Biochemist: The target is tRNA pseudouridine synthase B from Opitutus terrae: MIQPRKELDGVLLVDKPTAHTSHDVVARLRRKLNMKRIGHAGTLDPMATGLMILLIGKATTISQYLTSLDKEYEGTIELGKVTDSQDADGEVLSTLPVPPFTEAEIRAAMAGFMGDQYQTPPMYSAIKVDGVPLYKTARKGGEVEREPRFIRVSSFELTRFALPQFDFRLRCTKGTYVRTIAHDLGQRLGCGAHLAALRRTATDKFKLADALTLDAIEALPLPEIEKRLIPVYQAAPSIVG

The starting minibinder is: MSAYDRLSPRAKAILAFVQEYKERQAEVIRRHREEGSDESLAAALRRLRESQGRRFYQYFYDQ

Backbone model:
């Protein structure tokens, strides 16, 4: 017996697995919910894990608001290797000896990245120039001039020191490429670096601790998923009311 | 005494060196946008990045 389908509306917090694009996550949710009106509020690179905000039904209308919110990350930077994508998914372009930095020296360098600054977006990104995403141009070996983007880093803390790697926790504004923070830190230190691991732990008030893995979501019956949806008026109170 | 005052002289120098880059980057962008240049903005910023890396080695790890 076919029942009238109830259209779901709301925000769903998902812990994205590695080796998935943001579109892969959306596609799996579209199949699970049997709905096409599903989007997200900010991409994660395929290698990254952690918080993705999925927008179900009418919630797709608040995409720009949610995308604009500040983010929190944990991750790992590896000194001494530069990659073309600025992360571990790319090809190694150079390898240099890593000076015997102390923990205090790494903390001091990280402190210099606090506050207002500019980034040039990486060539391996979804930003479009003349209607073509930069990652397509980069795969052909091309390079295009890109406008620097303003970002703000409100927190950048060392959480594990194990050269040539160190782990960090970062809070930053929308549009921050964490890969580019890693790359630029390595350039300023003279030995190069790339982002070895990344996990988004928060977007403003939305926390990873409240998210479900994609596998867990697929195992739940639809009524249980509906209970997990955050209403639009709750997710974006300044827009709705 | 501030947390900055308790840093070793070397740690203070590293912090200052990295902070100087942000100021130079902002000035390169400002000059390019307001005064123009024969050099593309991307090339100017690349040159700045490479210069700062070389200066770091010279100041802290030069052989």
């Amino acid at each position: 017996m076919i029942q009238p389908r109830k259209e779901l509306d709301g925000v769903l917090l998902v812990d994205k697995p590695t080796a998935h694009t943001s579109h892969d996550v959306v596609a799996r949710l579209r199949r699970k919910l049997n709905m096409k009106r599903i989007g997200h509020a900010g991409t994660l690179d395929p290698m990254a894990t952690g918080l993705m905000i999925l927008l179900i039904g009418k919630a797709t209308t608040i995409s720009q608001y949610l995308t604009s919110l500040d983010k929190e990350y944990e991750g790992t930077i590896e000194l001494g290797k530069v990659t073309d994508s600025q992360d571990a998914d790319g090809e190694v372009l150079s390898t240099l000896p890593v000076p015997p930095f102390t923990e205090a020296e790494i903390r001091a360098a990280m402190a210099g990245f606090m506050g207002d600054q500019y980034q040039t977006p990486p060539m391996y990104s979804a930003i479009k120039v003349d209607g073509v995403p930069l990652y397509k141009t980069a795969r052909k070996g091309g390079e295009v001039e890109r406008e620097p983007r303003f970002i703000r880093v409100s927190s950048f803390e060392l959480t594990r020191f194990a050269l040539p790697q160190f782990d960090f926790r970062l809070r930053c504004t929308k549009g921050t490429y964490v890969r580019t923070i890693a790359h630029d830190l390595g350039q300023r230190l003279g030995c190069g670096a790339h982002l070895a691991a990344l996990r988004r732990t928060a977007t403003d008030k939305f926390k990873l601790a409240d998210a479900l893995t994609l596998d867990a979501i697929e195992a739940l019956p639809l009524p249980e998923i509906e209970k997990r949806l955050i209403p639009v008026y709750q997710a974006a109170p300044s827009i709705v009311g | 005494m501030s947390a900055y005052d308790r840093l070793s002289p070397r740690a203070k120098a590293i912090l200052a060196f990295v902070q100087e880059y942000k100021e130079r980057q902002a000035e390169v962008i400002r000059r390019h946008r307001e005064e123009g240049s024969d050099e593309s903005l991307a090339a100017a910023l690349r040159r700045l990045r490479e210069s700062q890396g070389r200066r770091f080695y010279q100041y802290f790890y030069d052989q």

Structural biologist: All structures and outcomes here are computed predictions, plausible but untested by measurement.

Biochemist: Binder Leu7 sits in a loop with no steady target contact. Is L7F likely to strengthen binding?

Structural biologist: No, it probably weakens it greatly. The binder has no reliable placement, and contacts don't explain why. The starting design stays our reference, the best so far, on which each variant is built.

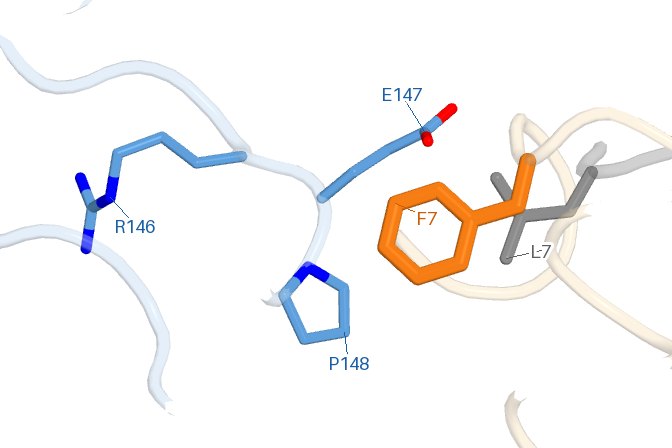
L7F, with the old binder overlaid on the new pose: old side chain gray, new one orange, and target Arg146, Glu147 and Pro148 blue. Here and below, any dashes link polar atoms that lie close in one sampled model; a bond that most other predictions lack is treated as absent in the text.

Biochemist: Binder Tyr61, in helix 2, rests against target Pro99 and Phe101. Is Y61F beneficial, detrimental or neutral?

Structural biologist: Detrimental, by prediction, and the pose becomes uncertain. Only a hydroxyl goes, with no evident hydrogen bond to the target, so the cause is unclear.

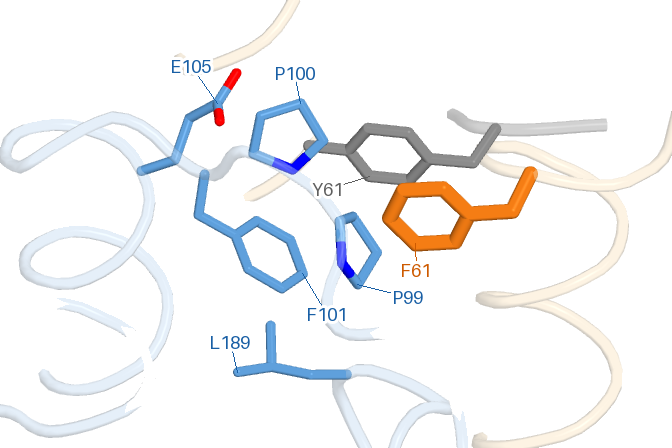
Y61F beside target Pro99, Pro100 and Phe101.

Biochemist: Binder Val18, in helix 1, touches target Ala109, Gly112 and Phe113, while Gln52 in helix 2 has no steady partner. Would V18M and Q52H, together with Y61F, be expected to raise or lower binding?

Structural biologist: Raise it greatly, most likely, making this the reference. Met18 touches target Ala109, Arg188 and Leu189, His52 meets Arg188, and Phe61 lies along Pro99 to Phe101. Reaching the target's Arg188 helix may explain the gain, though no single mutation can take credit.

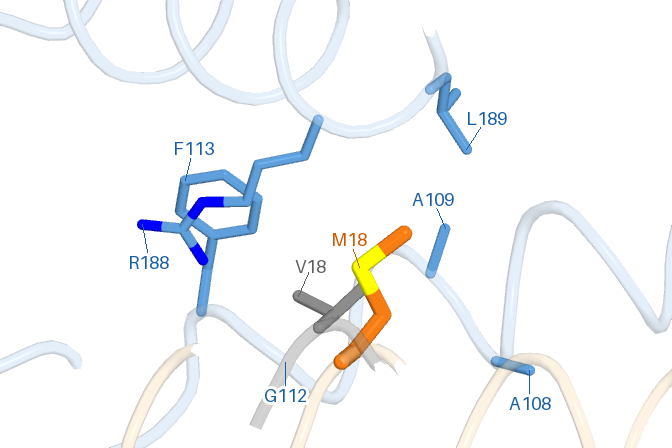
V18M among target Ala109, Arg188 and Leu189.

Biochemist: Binder Met18 now spans two target helices, while Gln19 and Ser51 lack steady contacts. Are M18F, Q19L and S51A predicted to make it bind any differently?

Structural biologist: Yes, more strongly in the prediction, and this becomes the reference. Phe18 keeps methionine's partners and adds target Gly112 and Phe113. Leu19 only grazes Gly112, and Ala51 stays free. The ring plausibly fills the space between the helices better, though its effect isn't isolated.

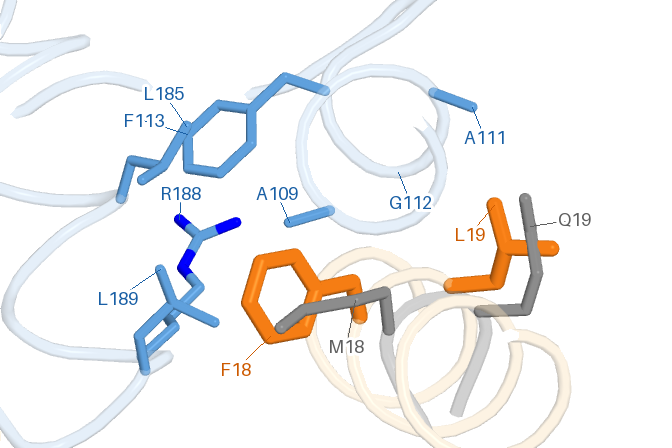
M18F and Q19L with target Gly112, Phe113 and Arg188.

Biochemist: Binder Ala26 touches target Tyr118, while Leu41 and Ala42 meet target loop residues Pro148 and Glu145. Are A26T, L41K and A42S likely to strengthen binding?

Structural biologist: No, probably neutral, so the reference stands. Lys41 forms a salt bridge with target Glu147 and Ser42 hydrogen-bonds to Glu145, but Thr26 leaves Tyr118. Gains and losses may cancel.

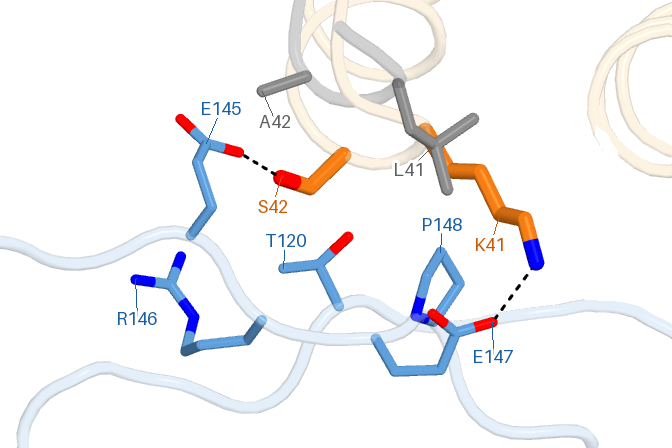
L41K and A42S near target Glu145, Glu147 and Pro148.

Biochemist: Binder Phe18 lies between the target helices, Ile29 touches target Tyr118 and Pro148, and His52 bonds to Arg188's backbone. Which label fits F18L, I29F and H52E: beneficial, detrimental or neutral?

Structural biologist: Strongly detrimental, as modelled, with no dependable pose. Losing the ring at 18 may contribute, but either other mutation could too.

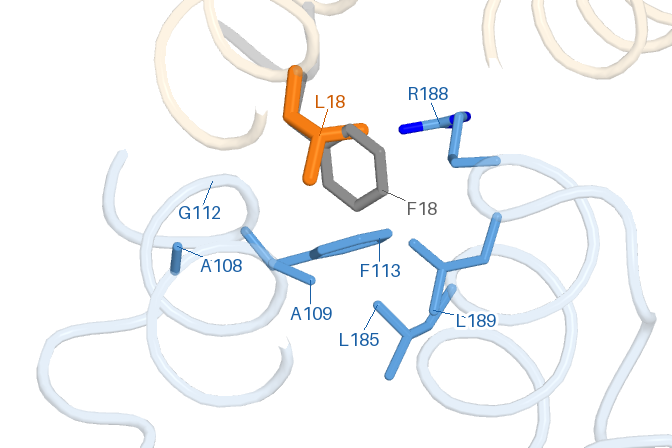
F18L among target Ala109, Phe113 and Leu189.

Biochemist: Binder Lys22 bonds to target Met114's backbone and touches Gln117, Leu45 grazes Pro148, and Phe61 meets Pro99. Would K22H, L45I and F61W be expected to raise or lower binding?

Structural biologist: Lower it sharply, most likely. Yet His22 adds a bond to target Gly112's backbone, Ile45 meets Pro148, and Trp61 covers Pro97 to Pro99. The cost may lie elsewhere, since binder Ile29, Arg33 and Ala42 lose interactions with the target's Glu145 to Pro148 loop.

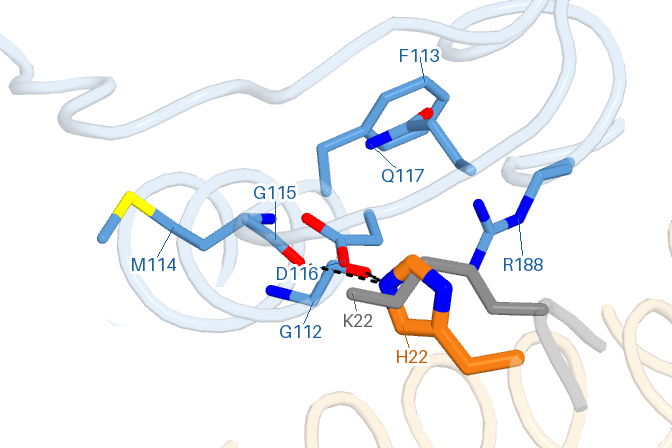
K22H beside target Gly112, Met114 and Gln117.

Biochemist: Binder Leu15, in helix 1, leans on target Ala111. Is L15H expected to change binding?

Structural biologist: Yes, it is predicted to bind far more weakly. His15 touches target Ala108 and Ala111, so contact survives, but a polar ring probably suits these methyl groups less well than leucine does.

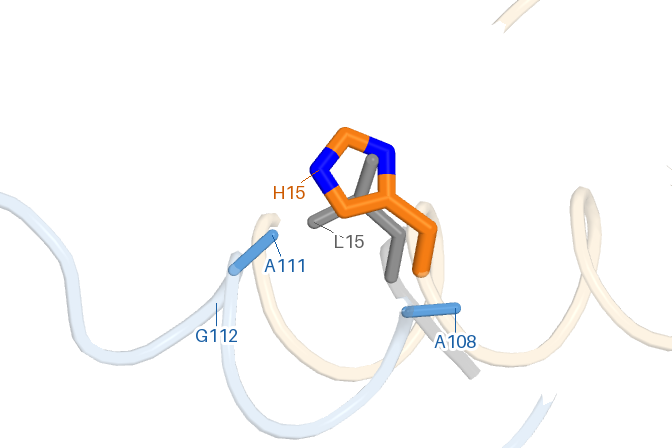
L15H against target Ala108 and Ala111.

Biochemist: Binder Phe56, in helix 2, contacts target Leu189. Is F56M likely to strengthen binding?

Structural biologist: No, it probably weakens it a great deal. Met56 reaches target Arg188 and Leu189, but binder His52 loses its bond to Arg188's backbone. A flexible, unbranched chain may support this patch poorly.

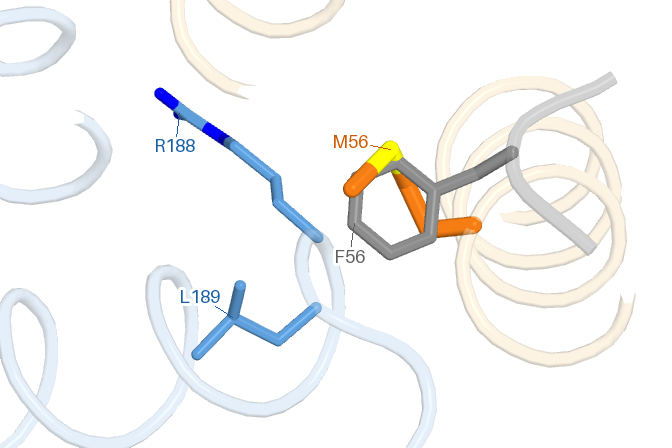
F56M beside target Arg188 and Leu189.

Biochemist: Binder Ile29 touches target Tyr118 and Pro148; Ser8 in a loop and Glu50 in helix 2 have no steady partners. How would you label S8P, I29V and E50D?

Structural biologist: Neutral, by prediction, so none is kept. Pro8 meets target Ala104, Val29 retains only Tyr118, and Asp50 stays free. The added packing may merely offset losses, including binder His52's hold on target Arg188.

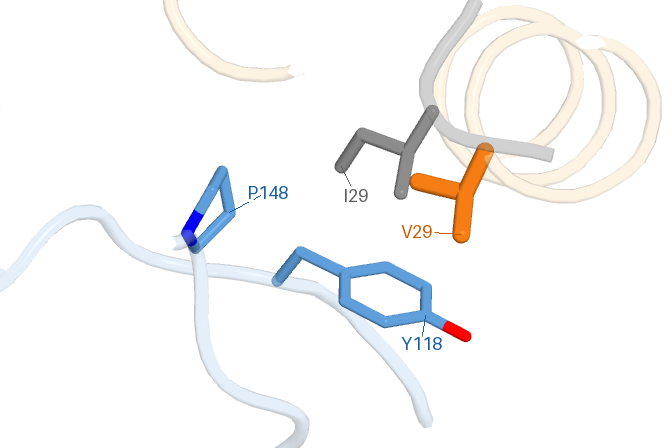
I29V with target Tyr118 and Pro148.

Biochemist: Binder Ile14 nestles among target Phe101, Glu105, Ala108 and Ala109, Ser40 brushes Glu145, and Phe56 meets Leu189. Are I14N, S40H and F56E predicted to raise or lower binding?

Structural biologist: Lower it greatly, most likely, and no convincing pose emerges. Putting an amide and a charge against largely nonpolar surfaces is a plausible cause, though their effects can't be separated.

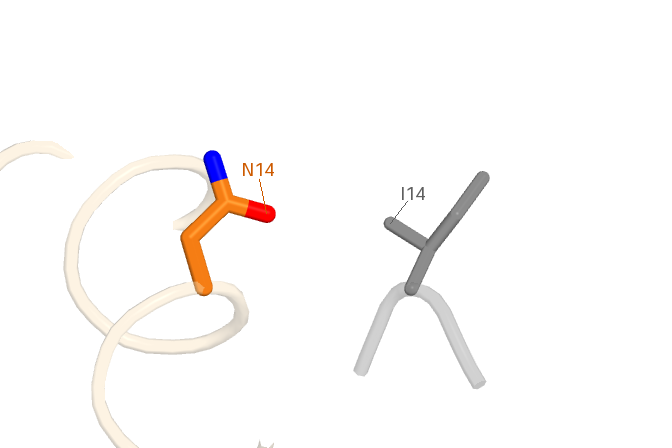
I14N, with the old binder overlaid on the new pose and no target residue near enough to draw.

Biochemist: Binder Ala11 touches target Glu105, Arg33 pairs with Glu147 and bonds to Pro148's backbone, and Leu41 rests on Pro148. Would A11Y, R33W and L41Y alter predicted binding?

Structural biologist: Yes, it is expected to be much weaker. Tyr11 shifts to target Arg107 and Ala108, Trp33 lies along Arg146 to Pro148, and Tyr41 bonds to Thr120 and Glu145. The bulky rings may disturb the binder's seating, as its Ile14 loses target Ala109.

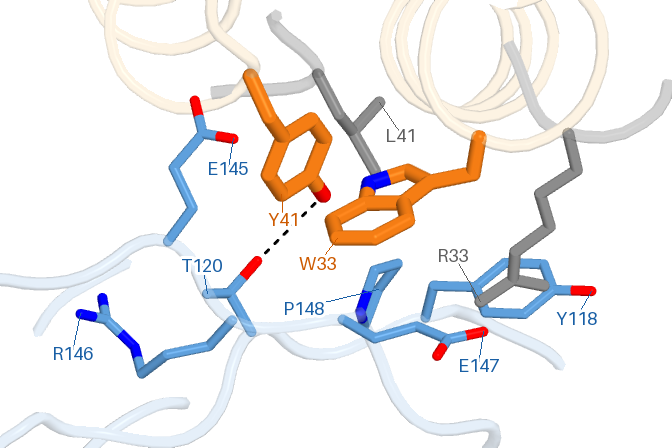
L41Y and R33W near target Thr120, Glu147 and Pro148.

Biochemist: Binder Ile29 meets target Tyr118 and Pro148, Glu50 is free, and Phe56 touches Leu189. Are I29V, E50D and F56L likely to strengthen binding?

Structural biologist: Yes, likely, and this becomes the reference. Val29 keeps target Tyr118, Asp50 skims Gln187, and Leu56 holds Leu189. Binder Phe18 adds target Leu185 and a backbone hydrogen bond to Arg188. Since I29V and E50D look neutral alongside S8P, I suspect compact, branched leucine fits well at 56, though no variant isolates it.

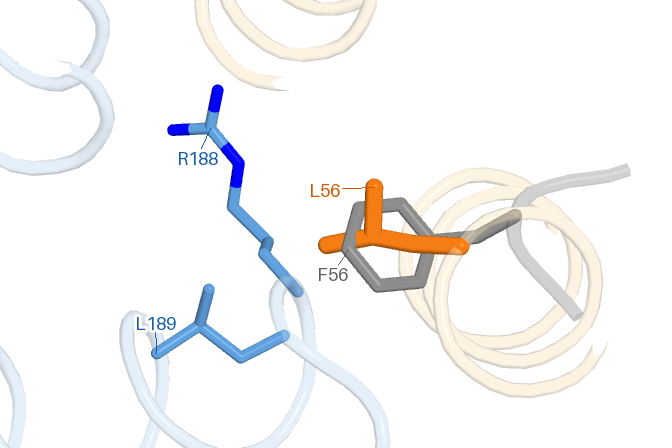
F56L beside target Arg188 and Leu189.

Biochemist: Binder Ala11 touches target Glu105, Phe18 bridges the target helices, and Lys22 bonds to the Gly112 and Met114 backbones. Are A11Q, F18G and K22R beneficial, detrimental or neutral?

Structural biologist: Severely detrimental in the prediction, with no settled pose. Glycine removes the ring and tends to destabilize helices, making it the likeliest contributor.

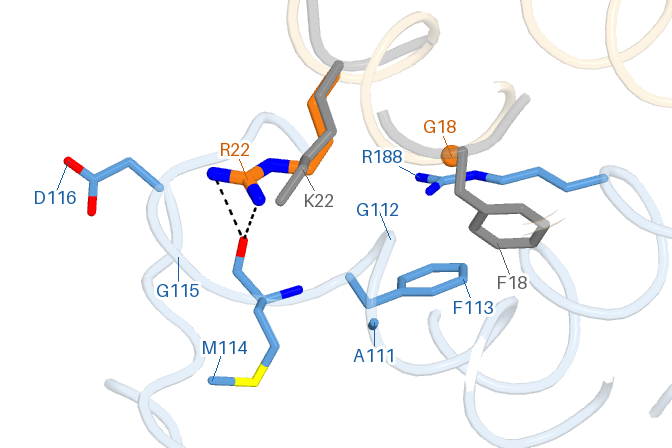
K22R and F18G with target Gly112, Met114 and Arg188.

Biochemist: Binder Phe18 and Lys22 have those same partners, and Arg49 forms a salt bridge with target Asp184 and touches Gln187. Would F18S, K22F and R49Y be expected to raise or lower binding?

Structural biologist: Lower it steeply, most likely, leaving the placement uncertain. The variant gives up nonpolar bulk at 18, a hydrogen-bond donor at 22 and a charge at 49; any could matter.

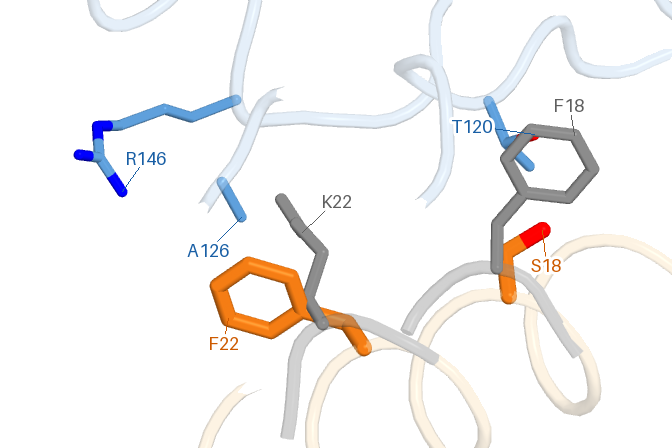
F18S and K22F, with the old binder overlaid on the new pose, near target Thr120, Ala126 and Arg146.

Biochemist: Binder Phe18 and Leu56 share target Leu189, while Arg49 pairs with Asp184. Are F18Y, R49K and L56D expected to make it bind differently?

Structural biologist: Yes, far more weakly, as computed, and without a trustworthy pose. Lysine preserves the charge, so I suspect the hydroxyl and carboxylate brought to a nonpolar patch.

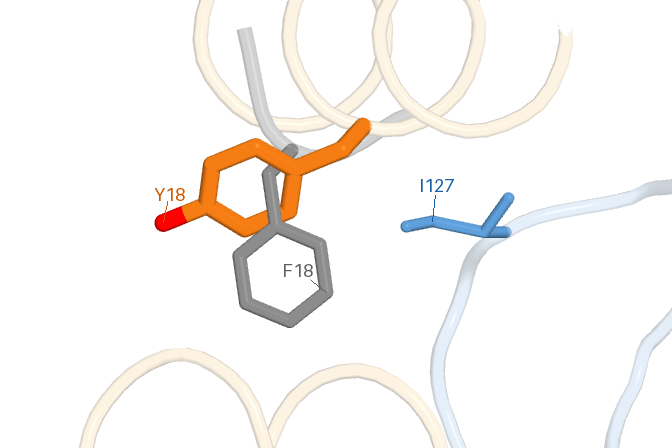
F18Y, with the old binder overlaid on the new pose, near target Ile127.

Biochemist: Binder Gly53 skims target Gln187 to Gly190, Phe61 touches Pro97 and Pro99, and Phe18 spans the helices. Are F18G, G53L and F61Y likely to strengthen binding?

Structural biologist: No, they probably weaken it drastically, and no clear pose results. Besides the missing ring at 18, leucine may crowd a spot where glycine allows close approach.

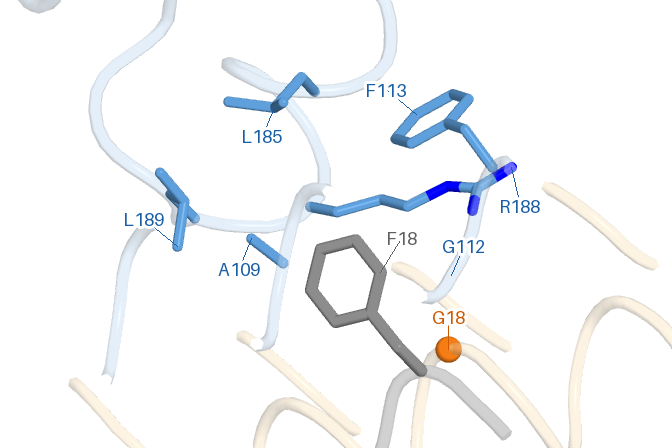
F18G among target Phe113, Leu185 and Leu189.

Biochemist: With binder Phe18 between the helices, Lys22 on the target backbone and Gly53 beside target Gly190, how would you label F18G, K22R and G53M?

Structural biologist: Highly detrimental, by prediction, again without reliable placement. That fits a need for Phe18, although it is never replaced alone.

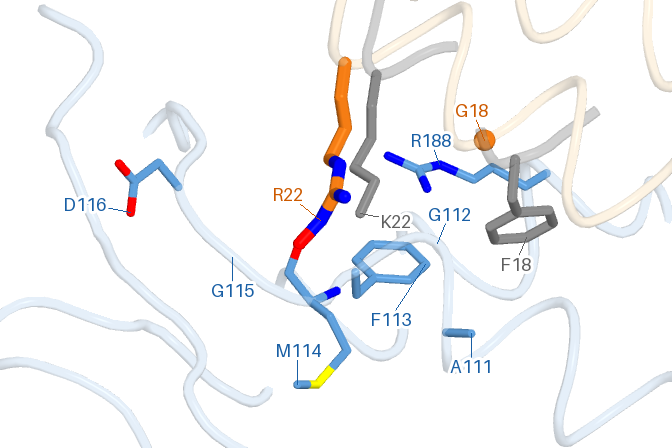
K22R and F18G near target Gly112, Phe113 and Met114.

Biochemist: Binder Lys22 bonds to the backbones of target Gly112 and Met114. Is K22N alone predicted to raise or lower binding?

Structural biologist: Raise it, most likely, giving a new reference. Asn22 keeps the bond to target Gly112 and trades Met114 for a hydrogen bond to Arg188. Its neutral amide can both donate and accept, which probably suits a neighbouring arginine better than lysine's positive charge.

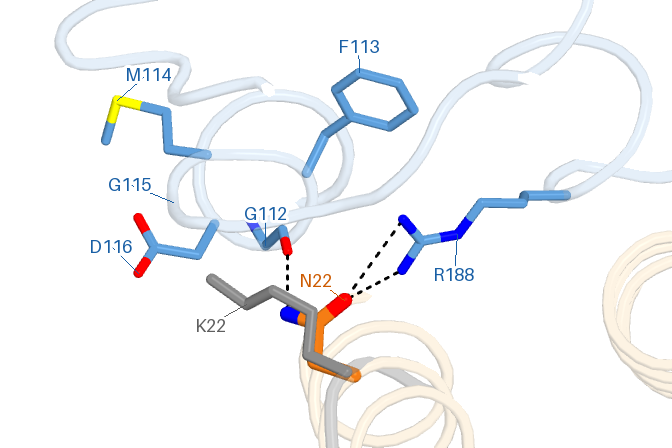
K22N with target Gly112, Met114 and Arg188.

Biochemist: Which design comes out best overall?

Structural biologist: That one, carrying V18F, Q19L, K22N, I29V, E50D, S51A, Q52H, F56L and Y61F. It has a confidently modelled interface and is predicted to bind far better than the start. Its sequence is: MSAYDRLSPRAKAILAFFLEYNERQAEVVRRHREEGSDESLAAALRRLRDAHGRRLYQYFFDQ

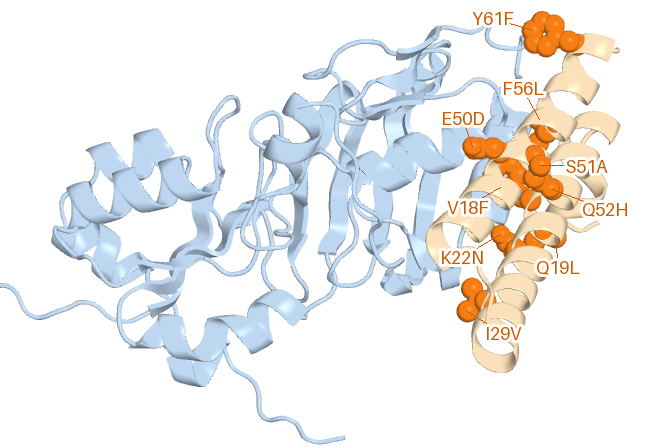
The final complex, with the target pale blue, the binder pale orange and side chains that differ from the start as orange spheres.

Biochemist: What does this target want from a binder?

Structural biologist: The predictions favor a nonpolar core. Binder Phe18 sits between the target helices bearing Phe113 and Leu189, supported by Ile14, Leu15 and Leu56, while the binder's aromatic Tyr57, Phe60 and Phe61 cover target Pro99. Binder Val29 on target Tyr118, and Leu41 and Leu45 on Pro148, extend the packing.

Around that core they favor a short amide at binder position 22, linking target Gly112 and Arg188. The best design also pairs binder Arg10 and Arg49 with target Glu105 and Asp184.

They disfavor Phe7, His15 and Met56 in the binder, each individually. Combinations that replace Phe18, put an acid at 56 or enlarge Gly53 also fare badly, and extra contacts from bulky rings do not ensure better predicted binding.